Designing a minibinder against a Nostocales low-complexity protein

The target is a low-complexity protein from Nostocales: MEDRRERLDSRTLLKRYAAGERNFAGVIFGSSMLDGEDLREINLSGADLIGINLSGSNLSHANLTGARLLCVNLYAANLEGANLSGADLSGADCIGTNFRNADLSEAILSGTDFTGADLYAVEMDDAILIATDFRAAQNFSSPGQGSLVCKTFWADGEFFKGPDWYE

The starting minibinder is: KTRLELTIENLEAIVDTMTDEEYQANKESIDALFDEGAALEGMGNPSPDQVENFGLNVRKFVVNFFAGEVRDALSKRDKKFGRN

A model of the two together, with the target as the first chain:
């Protein structure tokens, strides 16, 4: 095993964040409970956050580039202005999540649930949209240039079988 | 439509696009998910936690089912845009 990445639980992360620390790039998060927390501007780039609970948390302006967010619970979380470029959000619960001005370019959104999410001014160029659900999403107009779209529900409820690369 | 109904519709739409081979390879998982959805519908007023857990089970299935297609799409994206 050559993995030298720091392993954290929620209690330790929150204590260090409260002390002013913001750089947690590449950490492996072993605890599931970060719901309802203030994590503004946190750097979790490249972190392993698979399956954790972030519901209702404030992650505005967080750096989540390349983060592994598979099956995470982001229900009603605030990700305004967050950078999620290249993140893997496969199977994530993004119901009612605020993504205003967020960057989802190159993100993997397979099986991601954006029902009721706010997608105002979101960047989605080159994203992978397979079995993605945008029904009732707010301010969503289209996927970004270069994205792959397959088996996706649009905001108006139309189902697009694809596959097709969006222009 | 309720969150439960939307989740069942999502699963139905995905299954409707499967080949016979894909369906048969996944039949046990698919049948279990539809049985779970039907049981929740039969309750008349399932709890938010039950509906959320069902939704997660559907999304986990979808992620696993499409994992290979995601890998292929990432490879094609890299070739199409000269990234690799």
């Amino acid at each position: 095993m050559e993995d030298r990445r720091e392993r954290l639980d929620s209690r330790t992360l929150l204590k260090r964040y409260a002390a002013g620390e913001r750089n947690f790039a590449g950490v492996i998060f072993g605890s599931s409970m970060l719901d309802g927390e203030d994590l503004r501007e946190i750097n979790l780039s490249g972190a392993d956050l698979i399956g954790i609970n972030l519901s209702g948390s404030n992650l505005s302006h967080a750096n989540l580039t390349g983060a592994r967010l598979l099956c995470v619970n982001l229900y009603a979380a605030n990700l305004e202005g967050a950078n999620l470029s290249g993140a893997d959000l496969s199977g994530a619960d993004c119901i009612g999540t605020n993504f205003r001005n967020a960057d989802l370019s190159e993100a993997i959104l397979s099986g991601t649930d954006f029902t009721g999410a706010d997608l105002y001014a979101v960047e989605m160029d080159d994203a992978i949209l397979i079995a993605t659900d945008f029904r009732a999403a707010q301010n969503f107009s289209s996927p970004g240039q270069g994205s792959l779209v397959c088996k996706t529900f649009w905001a108006d409820g139309e189902f697009f079988k694809g596959p097709d690369w969006y222009e | 439509k309720t969150r439960l109904e939307l989740t069942i519709e999502n699963l139905e739409a995905i299954v409707d696009t499967m080949t016979d081979e894909e369906y048969q390879a996944n039949k046990e998982s698919i049948d279990a998910l539809f049985d779970e959805g039907a049981a929740l519908e039969g309750m008349g007023n399932p709890s938010p936690d039950q509906v959320e857990n069902f939704g997660l089970n559907v999304r986990k299935f979808v992620v696993n089912f499409f994992a290979g297609e995601v890998r292929d799409a990432l490879s094609k994206r890299d070739k199409k845009f000269g990234r690799n």

All structures and effects on binding described here are computed predictions, not measurements.

With the starting design as the baseline, what do the binder replacements L6D, I14Y, R59I and K80M do together?

Prediction: The mutant ranks far lower. In the baseline, L6 and I14 on helix 1 touch target R135 and A131, respectively, while R59 on helix 3 hydrogen-bonds to the backbone of target G91 and K80 grazes target W165. The mutant cannot be placed reliably on the target, and no single replacement can be blamed.

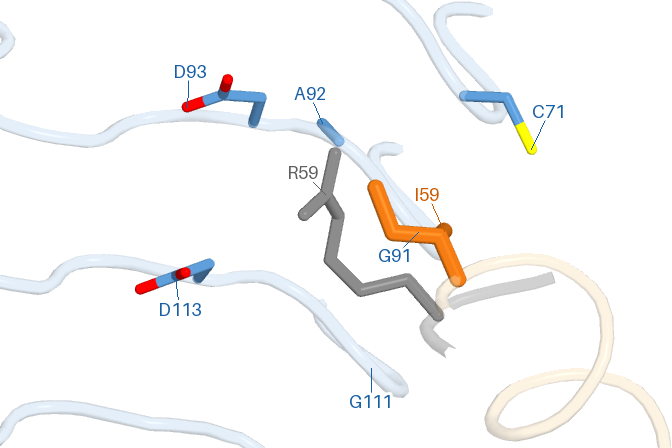
R59I near target G91, D93 and D113, with the old side chain gray, the new one orange and target residues blue. Only one of the repeated predictions is pictured each time, with dashes for its possible hydrogen bonds; the text goes by what most predictions agree on, which may be fewer bonds.

How does the binder fare with N10L and I14D, both in helix 1?

Prediction: The modelled interface deteriorates sharply. N10 hydrogen-bonds to target D133 and rests against target F153, and I14 meets target A131, but neither new residue holds a lasting contact. Leucine cannot supply the side-chain hydrogen bond, and aspartate puts a charge by a nonpolar patch, so either could contribute.

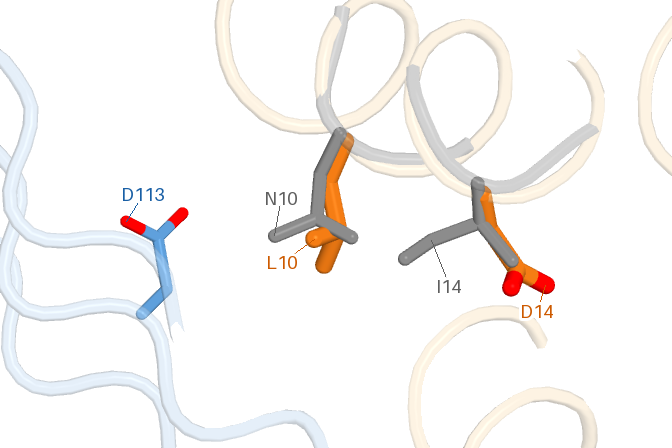
N10L and I14D with target D113, the old binder overlaid on the new pose.

What is the effect of K80L alone, near the end of binder helix 3?

Prediction: It is predicted to boost binding. Lysine only skims target W165, whereas leucine settles against it, plausibly because a branched hydrocarbon suits the broad indole ring. Contacts also shift farther away, with binder L6 reaching target I95 and binder I14 leaving target A131. This mutant becomes the baseline.

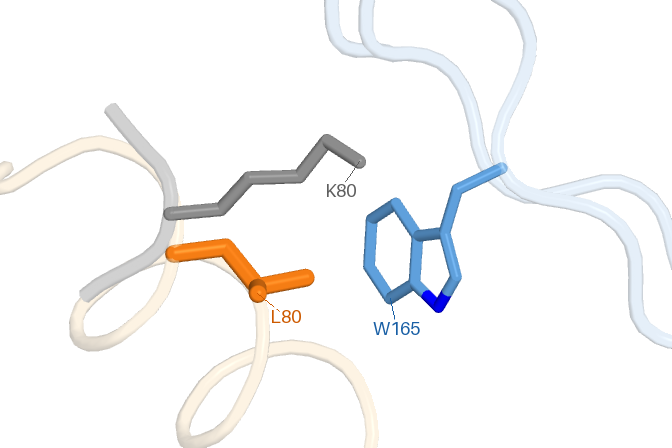
K80L beside target W165.

What follows from adding R3I in helix 1 and N64A in helix 3?

Prediction: The modelled interface improves, and both replacements join the baseline. R3 has a hydrogen bond to target N73, contact with target Y75 and a salt bridge to target D93; isoleucine trades these for nonpolar contact with target I95. Binder L6 and E9 also engage target R135. Position 64 has no persistent contact either way, which points toward position 3, although neither replacement is tested alone.

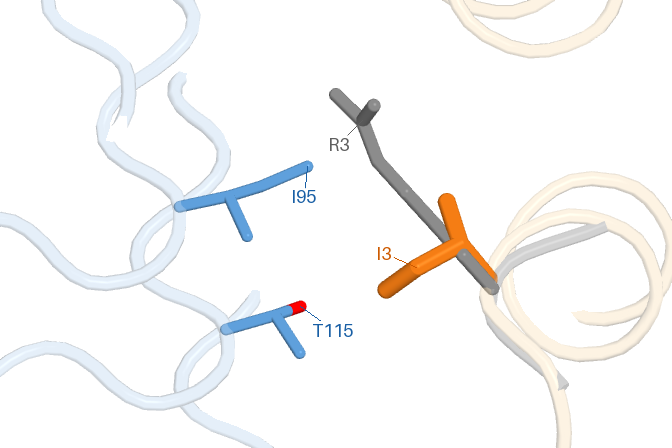
R3I near target I95 and T115, the old binder overlaid on the new pose.

Where does the single mutant R59V, in helix 3, rank?

Prediction: Far below the baseline. Arginine lies across target G91 and D93 and hydrogen-bonds to the G91 backbone; with valine, no dependable bound arrangement emerges. The earlier mutant containing R59I behaves likewise, suggesting that a short, branched side chain lacks the reach and polar tip this loop site needs.

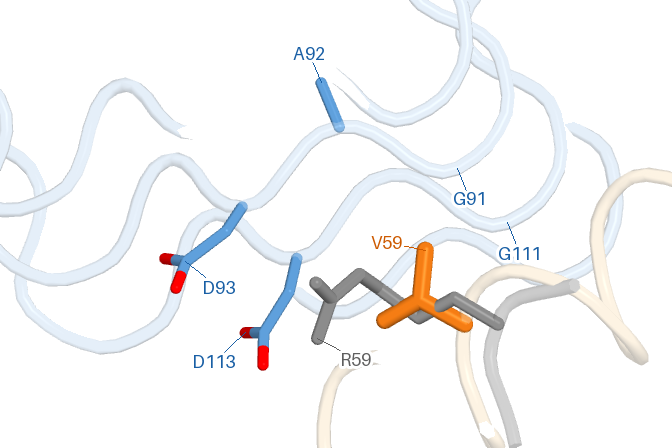
R59V overlaid on the earlier design's pose, near target G91, D93 and D113.

What happens when L80K returns lysine to binder position 80?

Prediction: The ranking is essentially unchanged, and the baseline keeps L80. Packing against target W165 gives way to a salt bridge with target E167, and binder R77 gains a hydrogen bond to the backbone of target E106. These polar contacts may compensate, so leucine's earlier advantage appears to depend on the surrounding sequence.

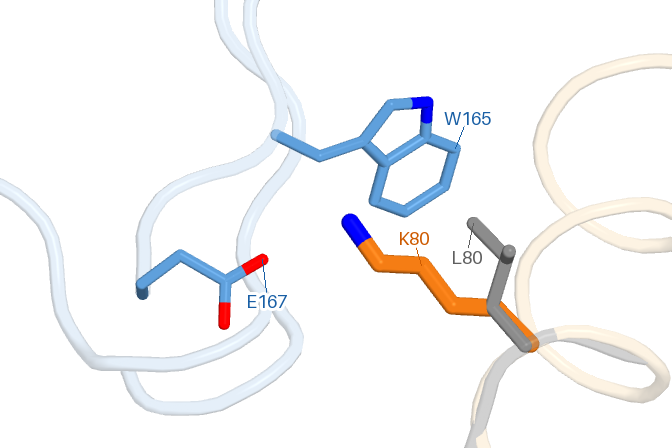
L80K with target W165 and E167.

How do L6K in helix 1 and K60A in helix 3 affect the design?

Prediction: Together they are predicted to diminish binding greatly. L6 lies against target R135 and hydrogen-bonds to it through the binder backbone, but lysine merely brushes target T115 and R135. Binder N10, A13 and T17 lose contacts too. Position 60 hardly meets target C71 in either form, so repulsion between the new lysine and target R135 is a plausible, unproven cause.

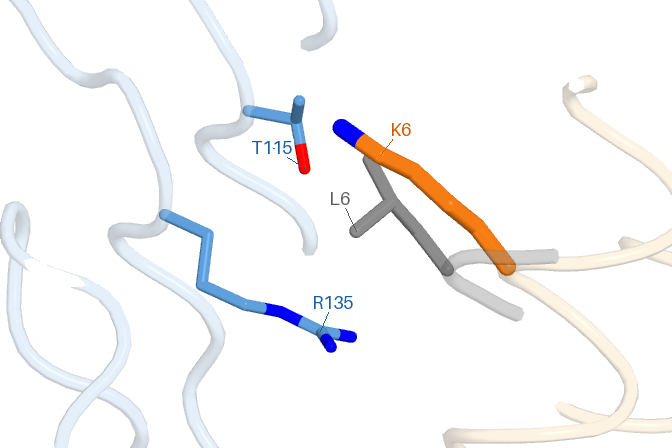
L6K near target T115 and R135.

What comes of combining L6R, T17S, K27R and L80R?

Prediction: This mutant ranks lower. Arginine at binder position 6 preserves the contacts with target R135, so positive charge there need not break them. On helix 1, T17 touches target K151, F159 and K161, while the smaller serine retains only K151. R80 just skims target W165, and position 27 on helix 2 stays unengaged. Reduced packing at 17 and 80 may explain the decline.

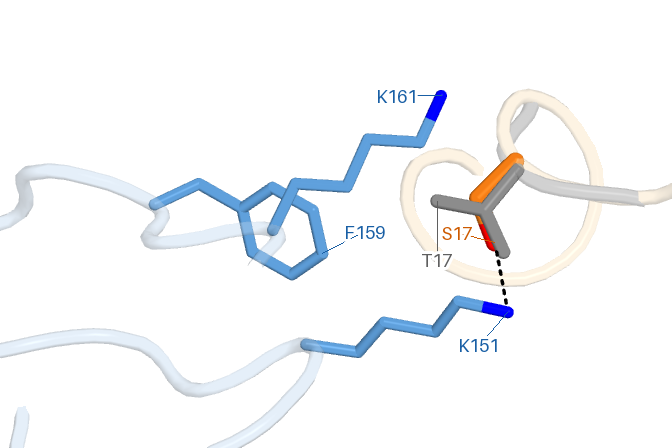
T17S with target K151, F159 and K161.

Does pairing N10S with N84H, at the binder's C terminus, change the ranking?

Prediction: It stays about level, and neither replacement is kept. In this baseline N10 leans on target F153; serine instead hydrogen-bonds to target D133 and R135, perhaps an even trade of packing for polar contact. Position 84 has no stable partner with either side chain.

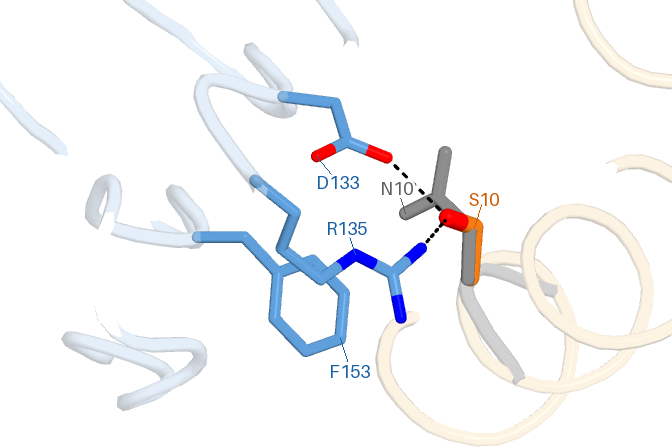
N10S with target D133, R135 and F153.

What is expected from L6R, T17D, L80R and F81H together?

Prediction: The modelled interface deteriorates severely. Binder position 6 leaves target R135 for T115, and D17 forms salt bridges with target K151 and K161 but loses F159. R80 touches target W165 and pairs with E167, while position 81 moves from target G146 and W165 to a hydrogen bond with D126. The new polar contacts apparently fail to offset the losses, though the cause is not isolated.

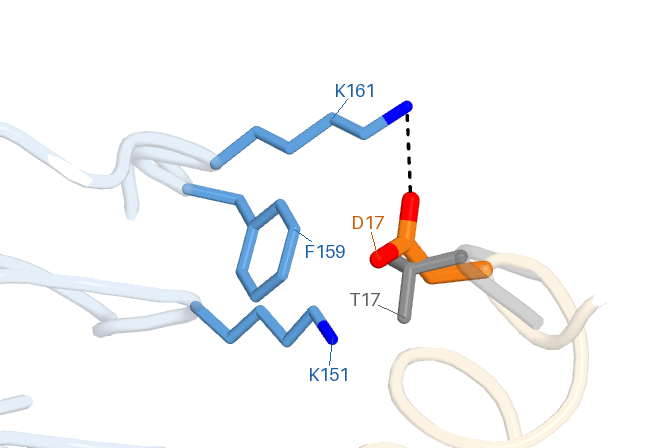
T17D near target K151, F159 and K161.

How does a mutant with F66Y, K76R, R77K and L80M, all in helix 3, compare?

Prediction: It ranks below the baseline. Y66 still covers target I130, A131 and K151, R76 still meets target W165, and K77 keeps the hydrogen bond to the backbone of target D126. M80 loses leucine's hold on target W165. That is the visible difference, but subtler costs of the other replacements cannot be excluded.

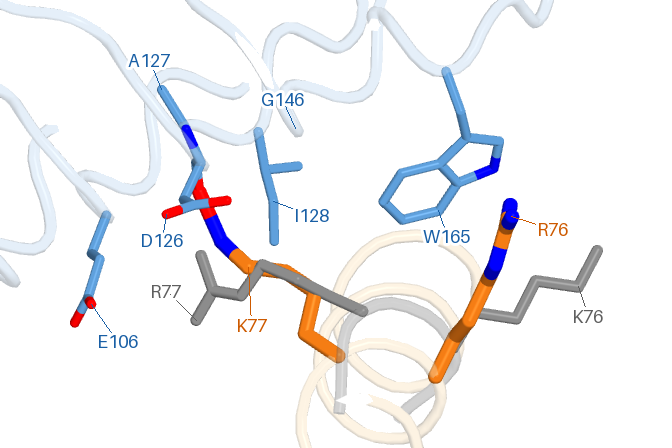
R77K and K76R near target E106, D126 and W165.

What does T17W do on its own?

Prediction: A large loss of binding is predicted. Tryptophan keeps target K151 and F159, gives up K161 and adds A131 and F153. Meanwhile binder E9 loses its salt bridge to target R135, and binder I14 loses target A131. The bulky ring seems to win local contact at the expense of how helix 1 sits.

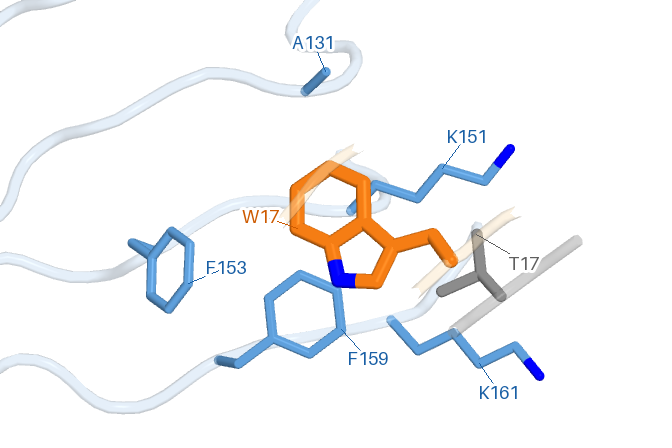
T17W with target A131, K151, F153 and F159.

Where do I3R, L6S, N10F and T17D, all in helix 1, leave the design?

Prediction: The modelled interface is about as good as before, and the baseline stands. R3 keeps target I95 and adds a salt bridge to D93, while S6 hydrogen-bonds to target R135. F10 extends from target F153 onto A131 and D133, and D17 pairs with target K151 and K161. Aspartate at 17 is thus tolerated in this company, although gains and losses may be cancelling.

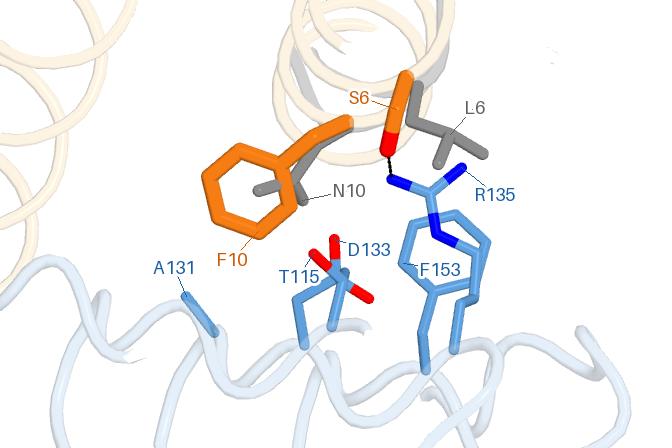
N10F and L6S near target A131, D133, R135 and F153.

What is the result of T17Y together with V62S in helix 3?

Prediction: The mutant ranks much lower. Tyrosine gains target A131 and a hydrogen bond to the backbone of target K151, but binder L6 separates from target R135 and binder I3 shifts from target I95 to Y75. Position 62 is marginal before and after. As with tryptophan, a large ring at 17 probably disturbs helix 1.

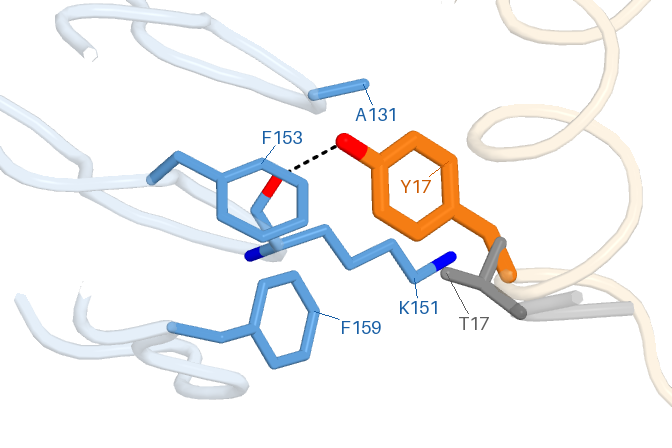
T17Y near target A131, K151 and F159, the old binder overlaid on the new pose.

How does the design respond to I14M and K60R?

Prediction: The pair is predicted to diminish binding substantially. Methionine loses isoleucine's contact with target A131, while R60 moves closer against target C71. Binder L6 again leaves target R135. Position 14 may need isoleucine's branched shape as well as its hydrophobicity, but the replacements are not tested separately.

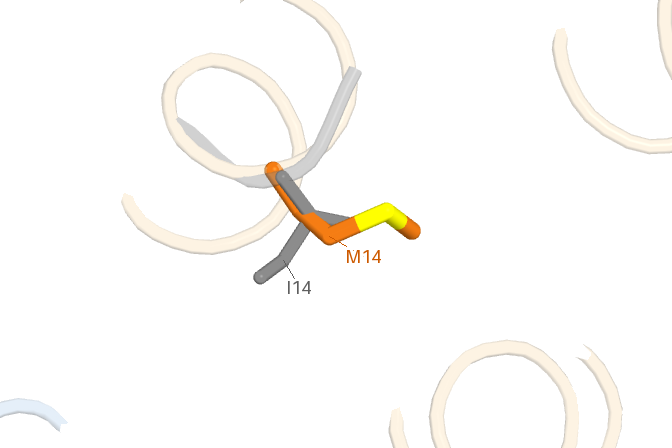
I14M with the old binder overlaid on the new pose and no target residue near enough to draw.

What do I3R, N10Y, D20E and F81R do as a group?

Prediction: The modelled interface improves, and all four enter the baseline. Y10 retains target F153, spreads onto A131 and D133, and hydrogen-bonds to the A131 backbone. R3 adds a salt bridge to target D93 while still touching I95, and R81 exchanges target G146 and W165 for a salt bridge to D126. Position 20 remains unengaged. Both the tyrosine and the arginines facing acidic residues may help.

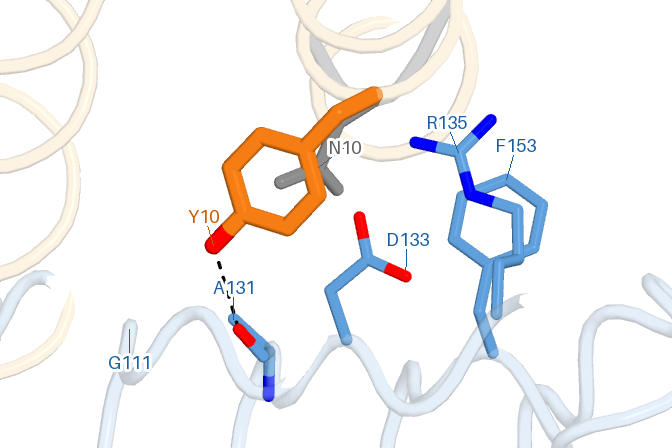
N10Y with target A131, D133 and F153.

How does a mutant carrying L6Q, T17W, V70D and R83Y fare?

Prediction: It falls far in the ranking. Q6 preserves the contacts with target R135, but W17 leaves target K151 and F159 for K161. On helix 3, D70 swaps valine's packing against target I108 for a hydrogen bond to S110, and Y83 in the tail loses a faint contact with target E106. Bulk at 17 and charge beside a nonpolar strand residue are the likeliest costs.

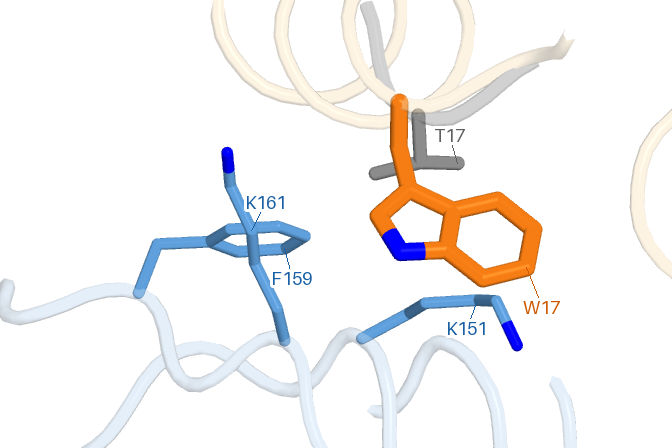
T17W near target K151, F159 and K161.

What difference does Y10M make by itself?

Prediction: Predicted binding holds roughly steady, and the baseline keeps Y10. Methionine still lies against target D133 and F153 but loses target A131, including the hydrogen bond, while binder I14 slips off target F159. Neither the aromatic ring nor its hydroxyl appears essential here.

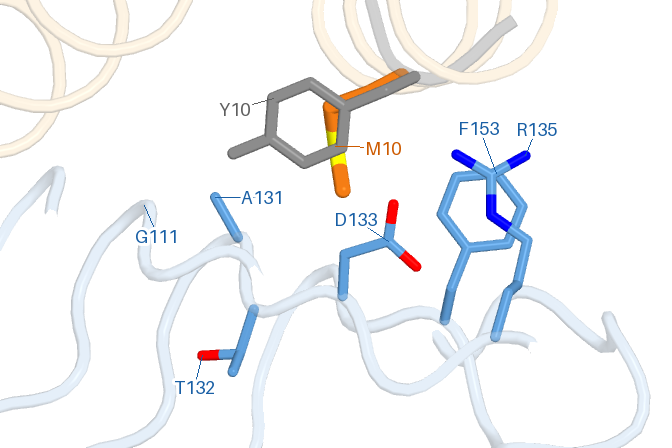
Y10M with target A131, D133 and F153.

The best design overall ranks far higher than the start and carries N10Y, D20E, N64A, K80L and F81R, with position 3 back at arginine: KTRLELTIEYLEAIVDTMTEEEYQANKESIDALFDEGAALEGMGNPSPDQVENFGLNVRKFVVAFFAGEVRDALSKRDKLRGRN

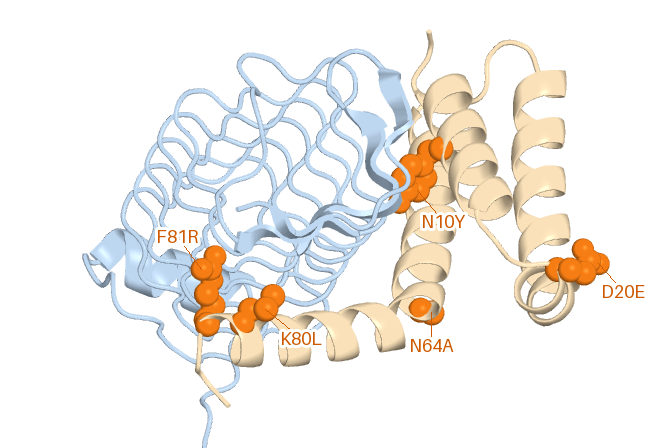
The final complex, with the target pale blue, the binder pale orange and side chains that differ from the start as orange spheres.

The predictions favor a binder that lays helices 1 and 3 across the target's nonpolar strand residues and offers polar partners to its loops. On helix 3, the clearest preference is for arginine at 59, reaching target G91 and D93. Binder F66, V70, A73 and L74 supply hydrophobic cover for target I108, I128 and I130, although none is varied alone. Binder R77 meets the backbone of target E106 and D126, and binder R81 pairs with the charge of D126. Leucine at 80 suits target W165, with lysine comparable in one background.

On helix 1, the predictions favor keeping L6 and E9 against target R135, isoleucine at 14 by target A131, and a compact residue such as threonine at 17 by target K151 and F159. Position 3 accepts isoleucine or arginine, and position 10 accepts tyrosine or methionine against target D133 and F153. They disfavor short nonpolar residues at 59 and large rings at 17 and, less certainly, lysine at 6, aspartate at 70 and replacing I14. Added local contact tends to rank poorly when helix 1 loses its other contacts in exchange.